The starting design was a 64-residue minibinder that laid its second and third helices, and the loop between them, against a sulfurtransferase from Rhodospirillales.

Target sequence: MPNVMPEDVWEALRNDPSAKLVDVRTAPEWSYVGQPDLSSIGKTAVRLQWQVYPGMEIDRDFLHKMRVEGVEPEDKVYFLCRSGVRSTAAAKLAAENGFTQVFNIADGFEGPKDAQGHRGTVAGWKRAGLPWGQG

Starting binder sequence: DMTAEEAIRYLNELKAEAPSPEFARVVEELLDYVRKGKLKAEYAEEYIEALQAYVDEQKRKRAQ

Predicted complex (target, then binder):
Amino acid sequence: MPNVMPEDVWEALRNDPSAKLVDVRTAPEWSYVGQPDLSSIGKTAVRLQWQVYPGMEIDRDFLHKMRVEGVEPEDKVYFLCRSGVRSTAAAKLAAENGFTQVFNIADGFEGPKDAQGHRGTVAGWKRAGLPWGQG
Amino acid sequence: DMTAEEAIRYLNELKAEAPSPEFARVVEELLDYVRKGKLKAEYAEEYIEALQAYVDEQKRKRAQ
Repeated sequence: MPNVMPEDVWEALRNDPSAKLVDVRTAPEWSYVGQPDLSSIGKTAVRLQWQVYPGMEIDRDFLHKMRVEGVEPEDKVYFLCRSGVRSTAAAKLAAENGFTQVFNIADGFEGPKDAQGHRGTVAGWKRAGLPWGQG
Repeated sequence: DMTAEEAIRYLNELKAEAPSPEFARVVEELLDYVRKGKLKAEYAEEYIEALQAYVDEQKRKRAQ
């Protein structure tokens, strides 16, 4: 499946009603690291844990929950995690189960660590300067 | 790689520095899971990294 740069994801979300962002991180990450804020373009990111906090077991109902949240097989679905691992896994499962337009968001929300061990300074949604918040 | 013992130590330090009851509750949940062997140390390490960065940022905001 393709990796798409965060800036291109933003443009797709802004321009295409069928484009959806699925954030597959966990609730503590949304609270203490931050999460995409799509409100300025009239959308809300779908937040569904791929691995469920705190045990970090894969959610066997993940695809069903995507459908409950209104993400349909015909949609353009952009998957986001911290740096790409969980989102790639989620995208592969979706592609194997009838989702025809699935994408991984390159470098995820925070991207890789810099030389000082900090994230969000090299690549990813935060580094691109796209809207996000904590809470 | 972080061991379960190291993860427990770092989580206890984060608990002592918790900026809110909600934060402390997250740390307690992680401690419980690590102590019971229900959470791999590598996942605990990722949470410790994120929570420590948050604490450091909160300290920075309060200092200046």

Binder helix 2 ran from target Y32 and P28 to the target loop carrying Y53, P54, G55 and M56. Helix 3 shared much of this surface and also formed salt bridges with target R82, K113 and R119. All structures and outcomes here came from computed predictions, not from measurements of affinity. Each trial was made on, and compared with, the best design so far, called the baseline.

In trial 1, the binder with L30D was predicted to underperform the baseline by a wide margin. Binder L30, in helix 2, had rested against target Y53, whereas the aspartate variant could not be placed reliably on the target. A short, charged side chain was probably a poor replacement for hydrocarbon beside an aromatic ring.

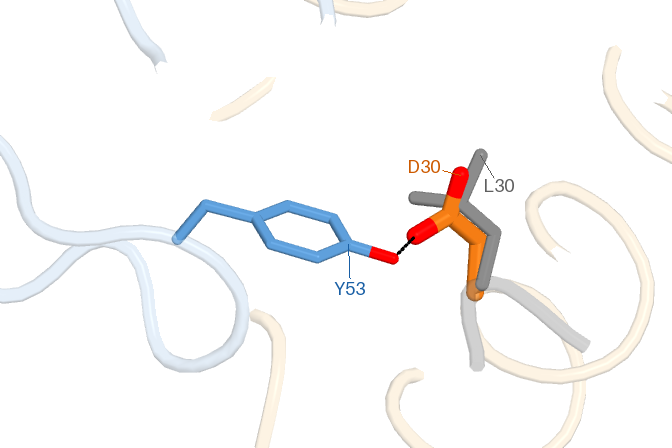
L30D beside target Y53, with the old side chain in gray, the new one in orange and target residues in blue. Throughout, dashed lines are the polar contacts of just the one model drawn; a bond that most other predictions lack is treated as absent in the text.

Had V26W been adopted in trial 2, the baseline would have remained by far the better predicted binder. Binder V26, in helix 2, had nestled against target P28 and Y53, with a backbone hydrogen bond to the latter. No dependable binding mode emerged with tryptophan, suggesting that the site could not accommodate its bulk.

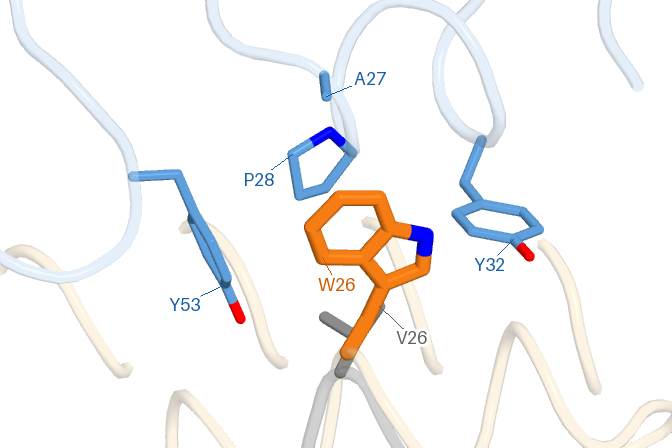
V26W with target A27, P28, Y32 and Y53.

Carrying K38H, the modelled complex of trial 3 appeared much less stable than the baseline. This binder loop lysine had only grazed target G55, yet with histidine the binder's placement became uncertain. So slight a contact did not explain the loss.

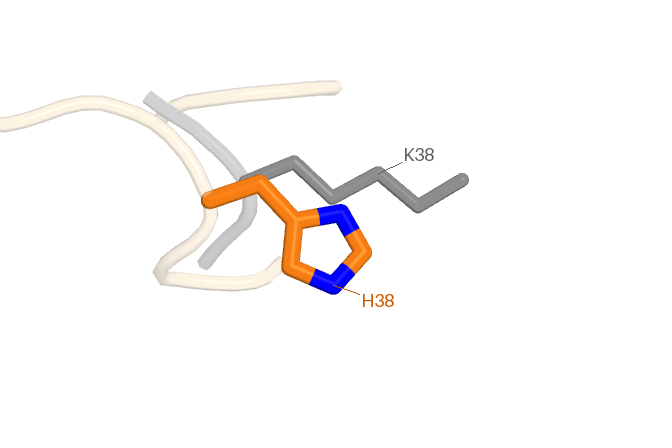
K38H, with no target residue near enough to be drawn.

In trial 4, L51M in binder helix 3 greatly weakened predicted binding. Methionine lay against target Y32 as leucine had, and binder E29 gained a contact with target P54. The contacts gave no clear cause, although the branched, less flexible leucine may have fitted better.

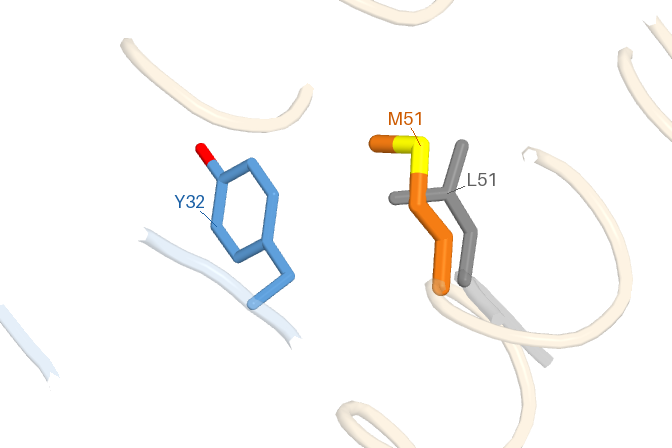
L51M beside target Y32.

The binder bearing E29F in trial 5 was predicted to perform much like the baseline, which was retained. Binder E29, in helix 2, had touched and hydrogen-bonded to target Y53; phenylalanine leaned on target P54 instead. Binder E46 also lost its packing and salt bridge with target R82, so the new nonpolar contact may have offset the losses.

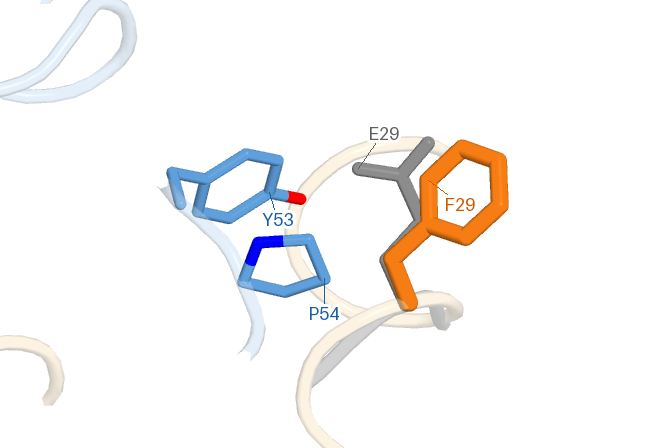
Binder E29F with target Y53 and P54.

In trial 6, L39W made predicted binding far weaker. Binder L39 had reached from the loop to target M56, and the tryptophan variant found no convincing position on the target. The indole ring was possibly too large for a space that suited leucine.

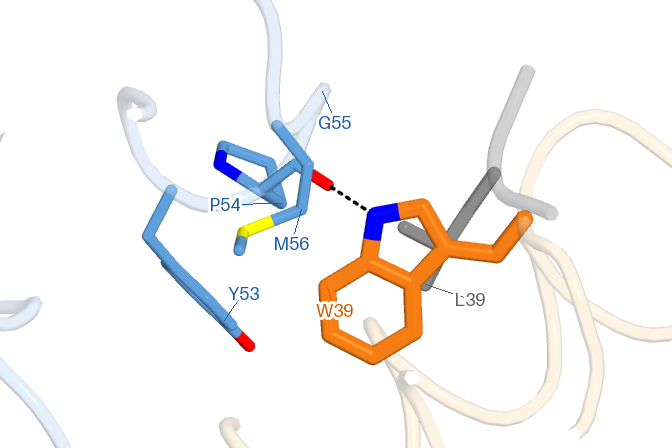
L39W with target Y53, P54, G55 and M56.

In trial 7, the binder with E46D was predicted to outbind the baseline, and the substitution was carried forward. Both acids at this helix 3 position lay against target R82 and formed a salt bridge with it. The contacts did not distinguish them, but aspartate, shorter by a methylene group, may have held the charge pair at a smaller cost in flexibility.

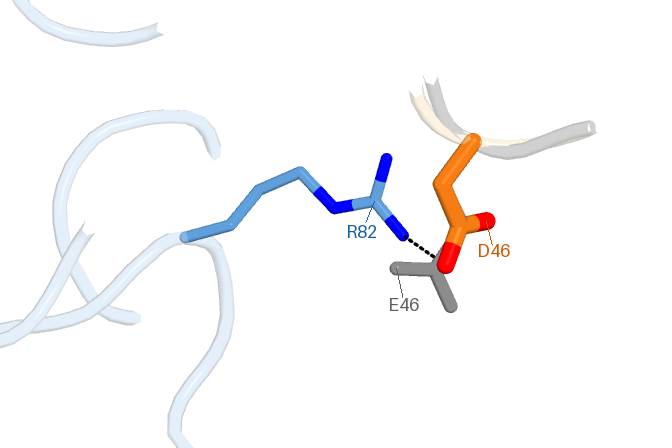
E46D beside target R82.

With E29N added in trial 8, the baseline was outperformed as a predicted binder, and this substitution was also kept. Asparagine only brushed target Y53 and P54 in this model, giving up the glutamate's hydrogen bond and packing with Y53, while binder V26 regained the packing against Y53 seen at the start. A smaller, neutral residue may have let helix 2 settle more comfortably.

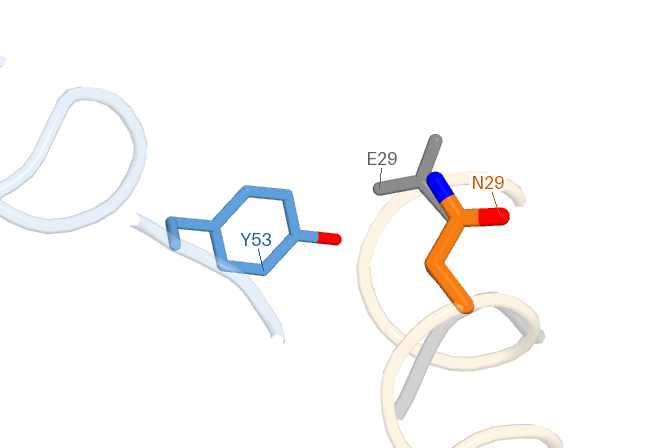
Binder E29N beside target Y53.

Carrying L39M, the modelled complex of trial 9 appeared far less stable than the baseline. The binder loop residue exchanged its contact with target M56 for one with target P54. Taken with L39W, this suggested that hydrophobicity alone was insufficient and that leucine's fit against M56 mattered.

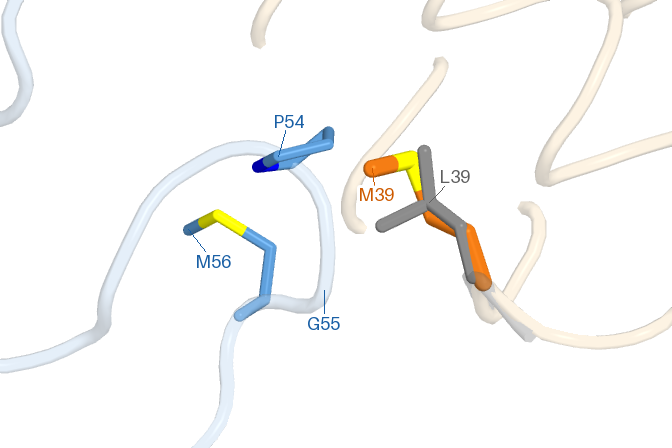
L39M with target P54, G55 and M56.

In trial 10, Y47F+A50I in binder helix 3 strengthened predicted binding, and both substitutions entered the baseline. F47 lacked the tyrosine's hydrogen bond to target T26 but packed against target T26, P28, Y53 and M56. Where A50 had scarcely reached target V33, I50 engaged both V33 and E29 of the target. Binder E49 lost its packing against target R119. Fuller nonpolar packing plausibly explained the gain, but neither substitution was tested alone.

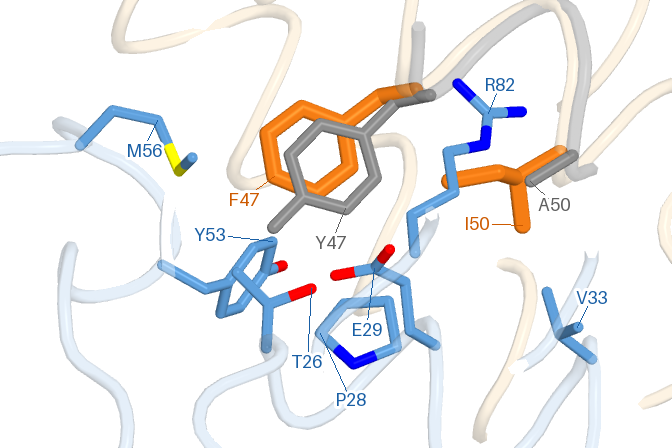
Y47F+A50I with target T26, P28, E29, V33, Y53, M56 and R82.

The binder bearing I50M+Y54V in trial 11 was predicted to underperform the baseline. In helix 3, M50 added target P28 and Y32 to the isoleucine's partners, and V54 still met target Y32, but binder F47 lost contact with target P28. The wider reach of methionine may have displaced F47, or valine may have covered Y32 less well than tyrosine; the effects could not be separated.

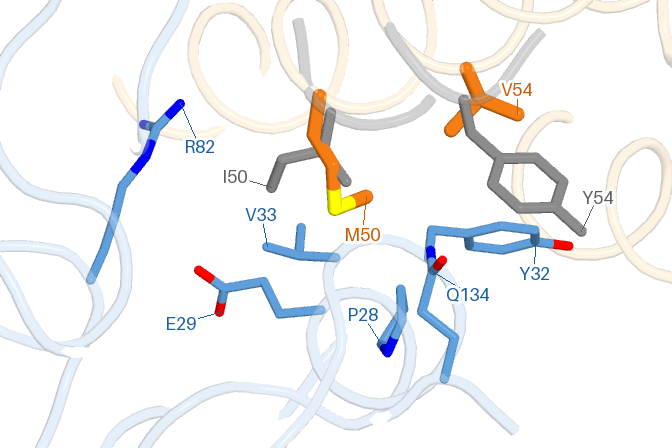
I50M+Y54V with target P28, E29, Y32, V33, R82 and Q134.

In trial 12, F23Y made no appreciable difference to predicted binding and was not kept. Either residue at this helix 2 position lay against target Y32 and made a backbone hydrogen bond with it. The added hydroxyl found no new target partner, consistent with the ring and backbone doing the work.

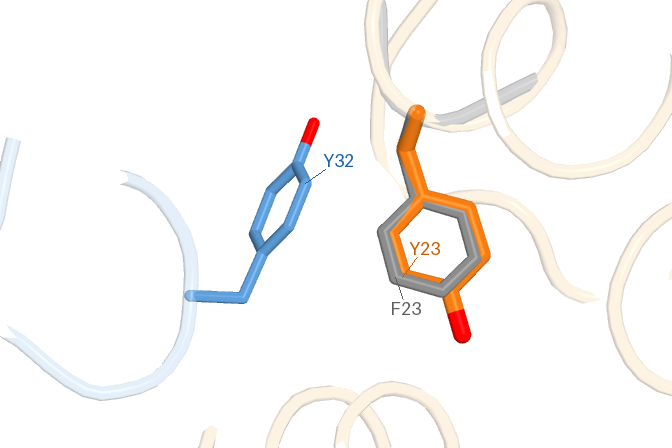
F23Y beside target Y32.

In trial 13, the binder with I50W was predicted to fall far short of the baseline. Tryptophan kept the contacts with target E29 and V33 and extended to target P28, while binder F47 parted from target T26. As in trial 11, a longer reach at position 50 coincided with a loss at F47, suggesting crowding between these helical neighbours.

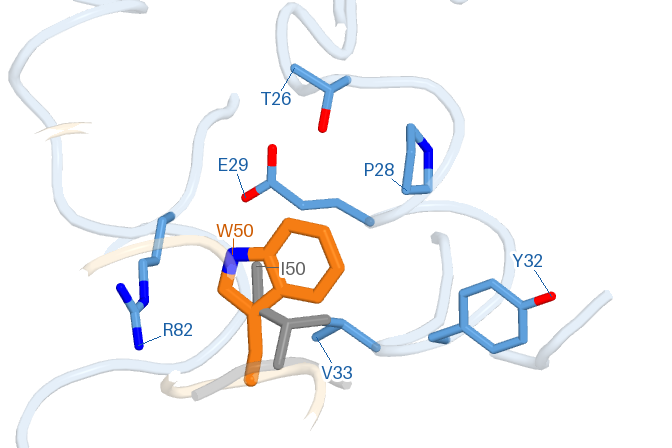
I50W with target T26, P28, E29, Y32, V33 and R82.

Had E49L+Y54F been adopted in trial 14, the baseline would have remained the better predicted binder. Binder E49, in helix 3, had formed salt bridges with target R82, K113 and R119, whereas leucine made no persistent target contact. F54 preserved the packing against target Y32. Loss of the charge pairing was the likelier cause, though neither substitution was isolated.

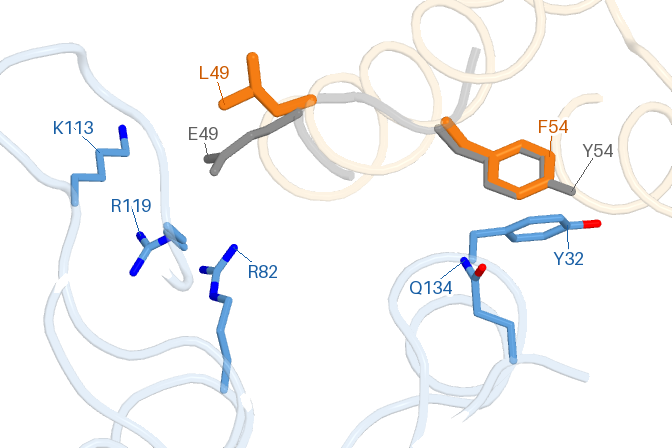
E49L+Y54F with target Y32, R82, K113, R119 and Q134.

Carrying F47T, the modelled complex of trial 15 appeared less stable than the baseline. Of the ring's target partners, T26, P28, Y53 and M56, threonine retained only Y53. Binder Y43 lost its hydrogen bond to target Q51 and its contact with M56, and binder N29 lost a hydrogen bond that it made to Y53 in the baseline. The ring therefore seemed to support the surrounding interface as well as fill its own site.

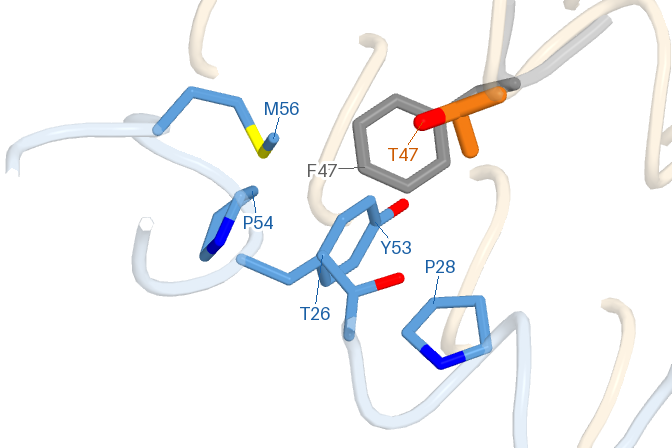
F47T with target T26, P28, Y53, P54 and M56.

In trial 16, Y43H in binder helix 3 left predicted binding essentially as it was, and tyrosine was retained. Histidine stayed against target M56 but did not reproduce the hydrogen bond to target Q51, which suggested that this bond was dispensable.

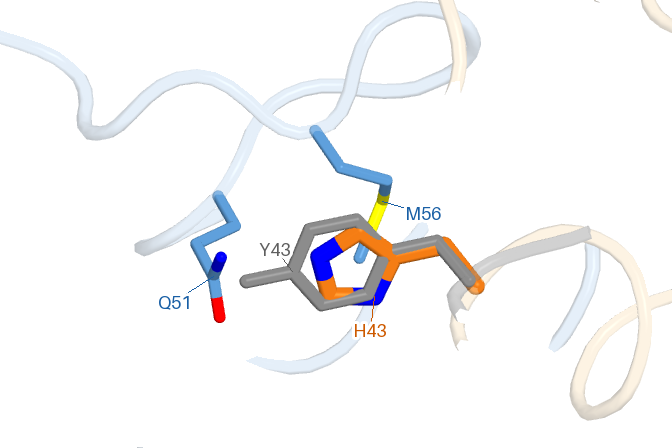
Y43H with target Q51 and M56.

The binder bearing L30W in trial 17 was predicted to underperform the baseline severely. Tryptophan kept the leucine's contact with target Y53, packed against target P54 and hydrogen-bonded to that proline's backbone. Binder N29 also gained packing with P54, and binder I50 with target R82. However, binder F47 came away from target P28 and Y53, so the additions probably came at the expense of more valuable central packing.

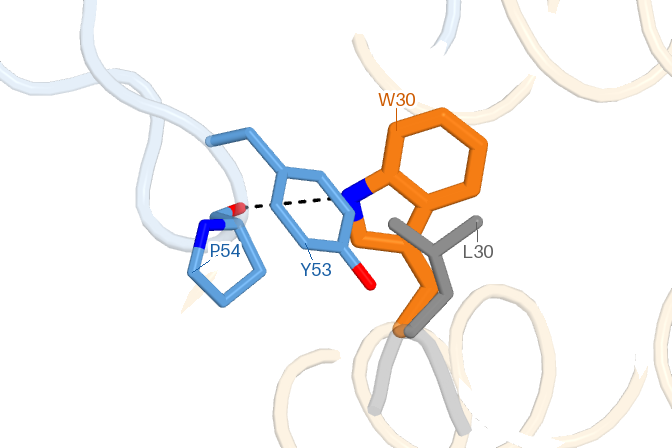
L30W with target Y53 and P54.

In trial 18, Y54Q made predicted binding weaker. Glutamine at this helix 3 position still touched target Y32, so no lost partner accounted for the result. A flexible polar side chain presumably offered the target ring a poorer surface than another aromatic ring did.

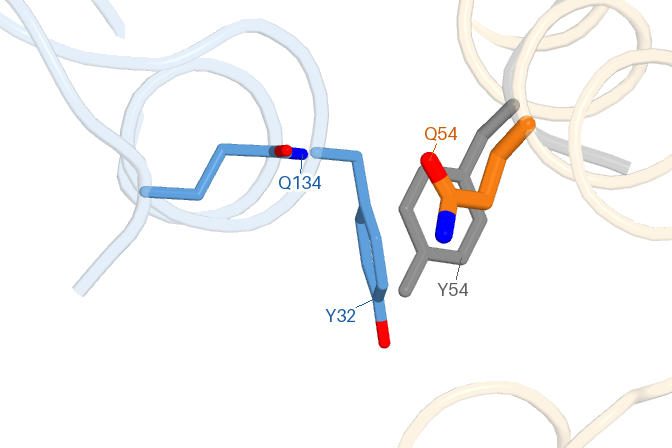
Y54Q with target Y32 and Q134.

In trial 19, the binder with D46L+F47T was predicted to bind far less well than the baseline. L46 touched target E29 and R82 but could not form the aspartate's salt bridge, and T47 kept target P28 and Y53 while losing T26 and M56. In helix 2, binder V26 lost its packing with P28, L30 its packing with Y53, and N29 its hydrogen bond to Y53. The drop exceeded that for F47T alone, implying that the acid at position 46 mattered, at least in this background.

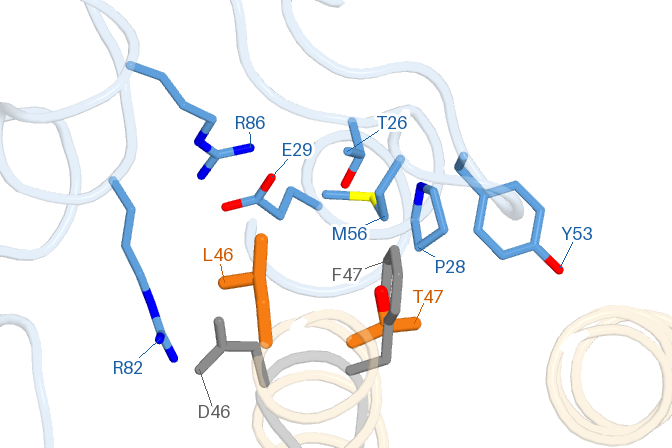
D46L+F47T with target T26, P28, E29, Y53, M56, R82 and R86.

The best design overall was the baseline established in trial 10, carrying E29N+E46D+Y47F+A50I. It was predicted to bind far better than the starting design, and its interface was modelled with confidence.

Final binder sequence: DMTAEEAIRYLNELKAEAPSPEFARVVENLLDYVRKGKLKAEYAEDFIEILQAYVDEQKRKRAQ

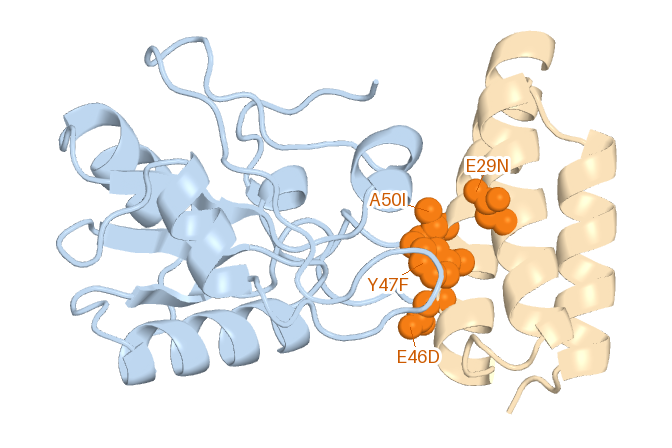
The whole final complex, with the target in pale blue, the binder in pale orange and side chains that differ from the start as orange spheres.

Against this target, the predictions favored a closely fitted nonpolar centre. Binder F47 spanned target T26, P28, Y53 and M56, paired with I50 against target E29 and V33. Around these, compact branched side chains were preferred: binder V26 and L30 at target Y53, L39 at target M56, and L51 at target Y32. Aromatic rings at binder positions 23 and 54 also suited Y32, while binder Y33, never varied, covered target P54 and G55. The target's basic patch was best met by acids, with binder D46 at R82 and E49 at R82, K113 and R119. Asparagine was the favored residue at binder position 29, beside target Y53, and there was latitude for tyrosine at 23 and histidine at 43.

The predictions disfavored tryptophan at binder positions 26, 30, 39 and 50, methionine in place of L39 or L51, aspartate at 30 and histidine at 38. Designs that gave up the rings at 47 or 54, or the acids at 46 or 49, also fared worse. Side chains that preserved the packing of F47 and the salt bridges were favored over larger ones that simply touched more of the target.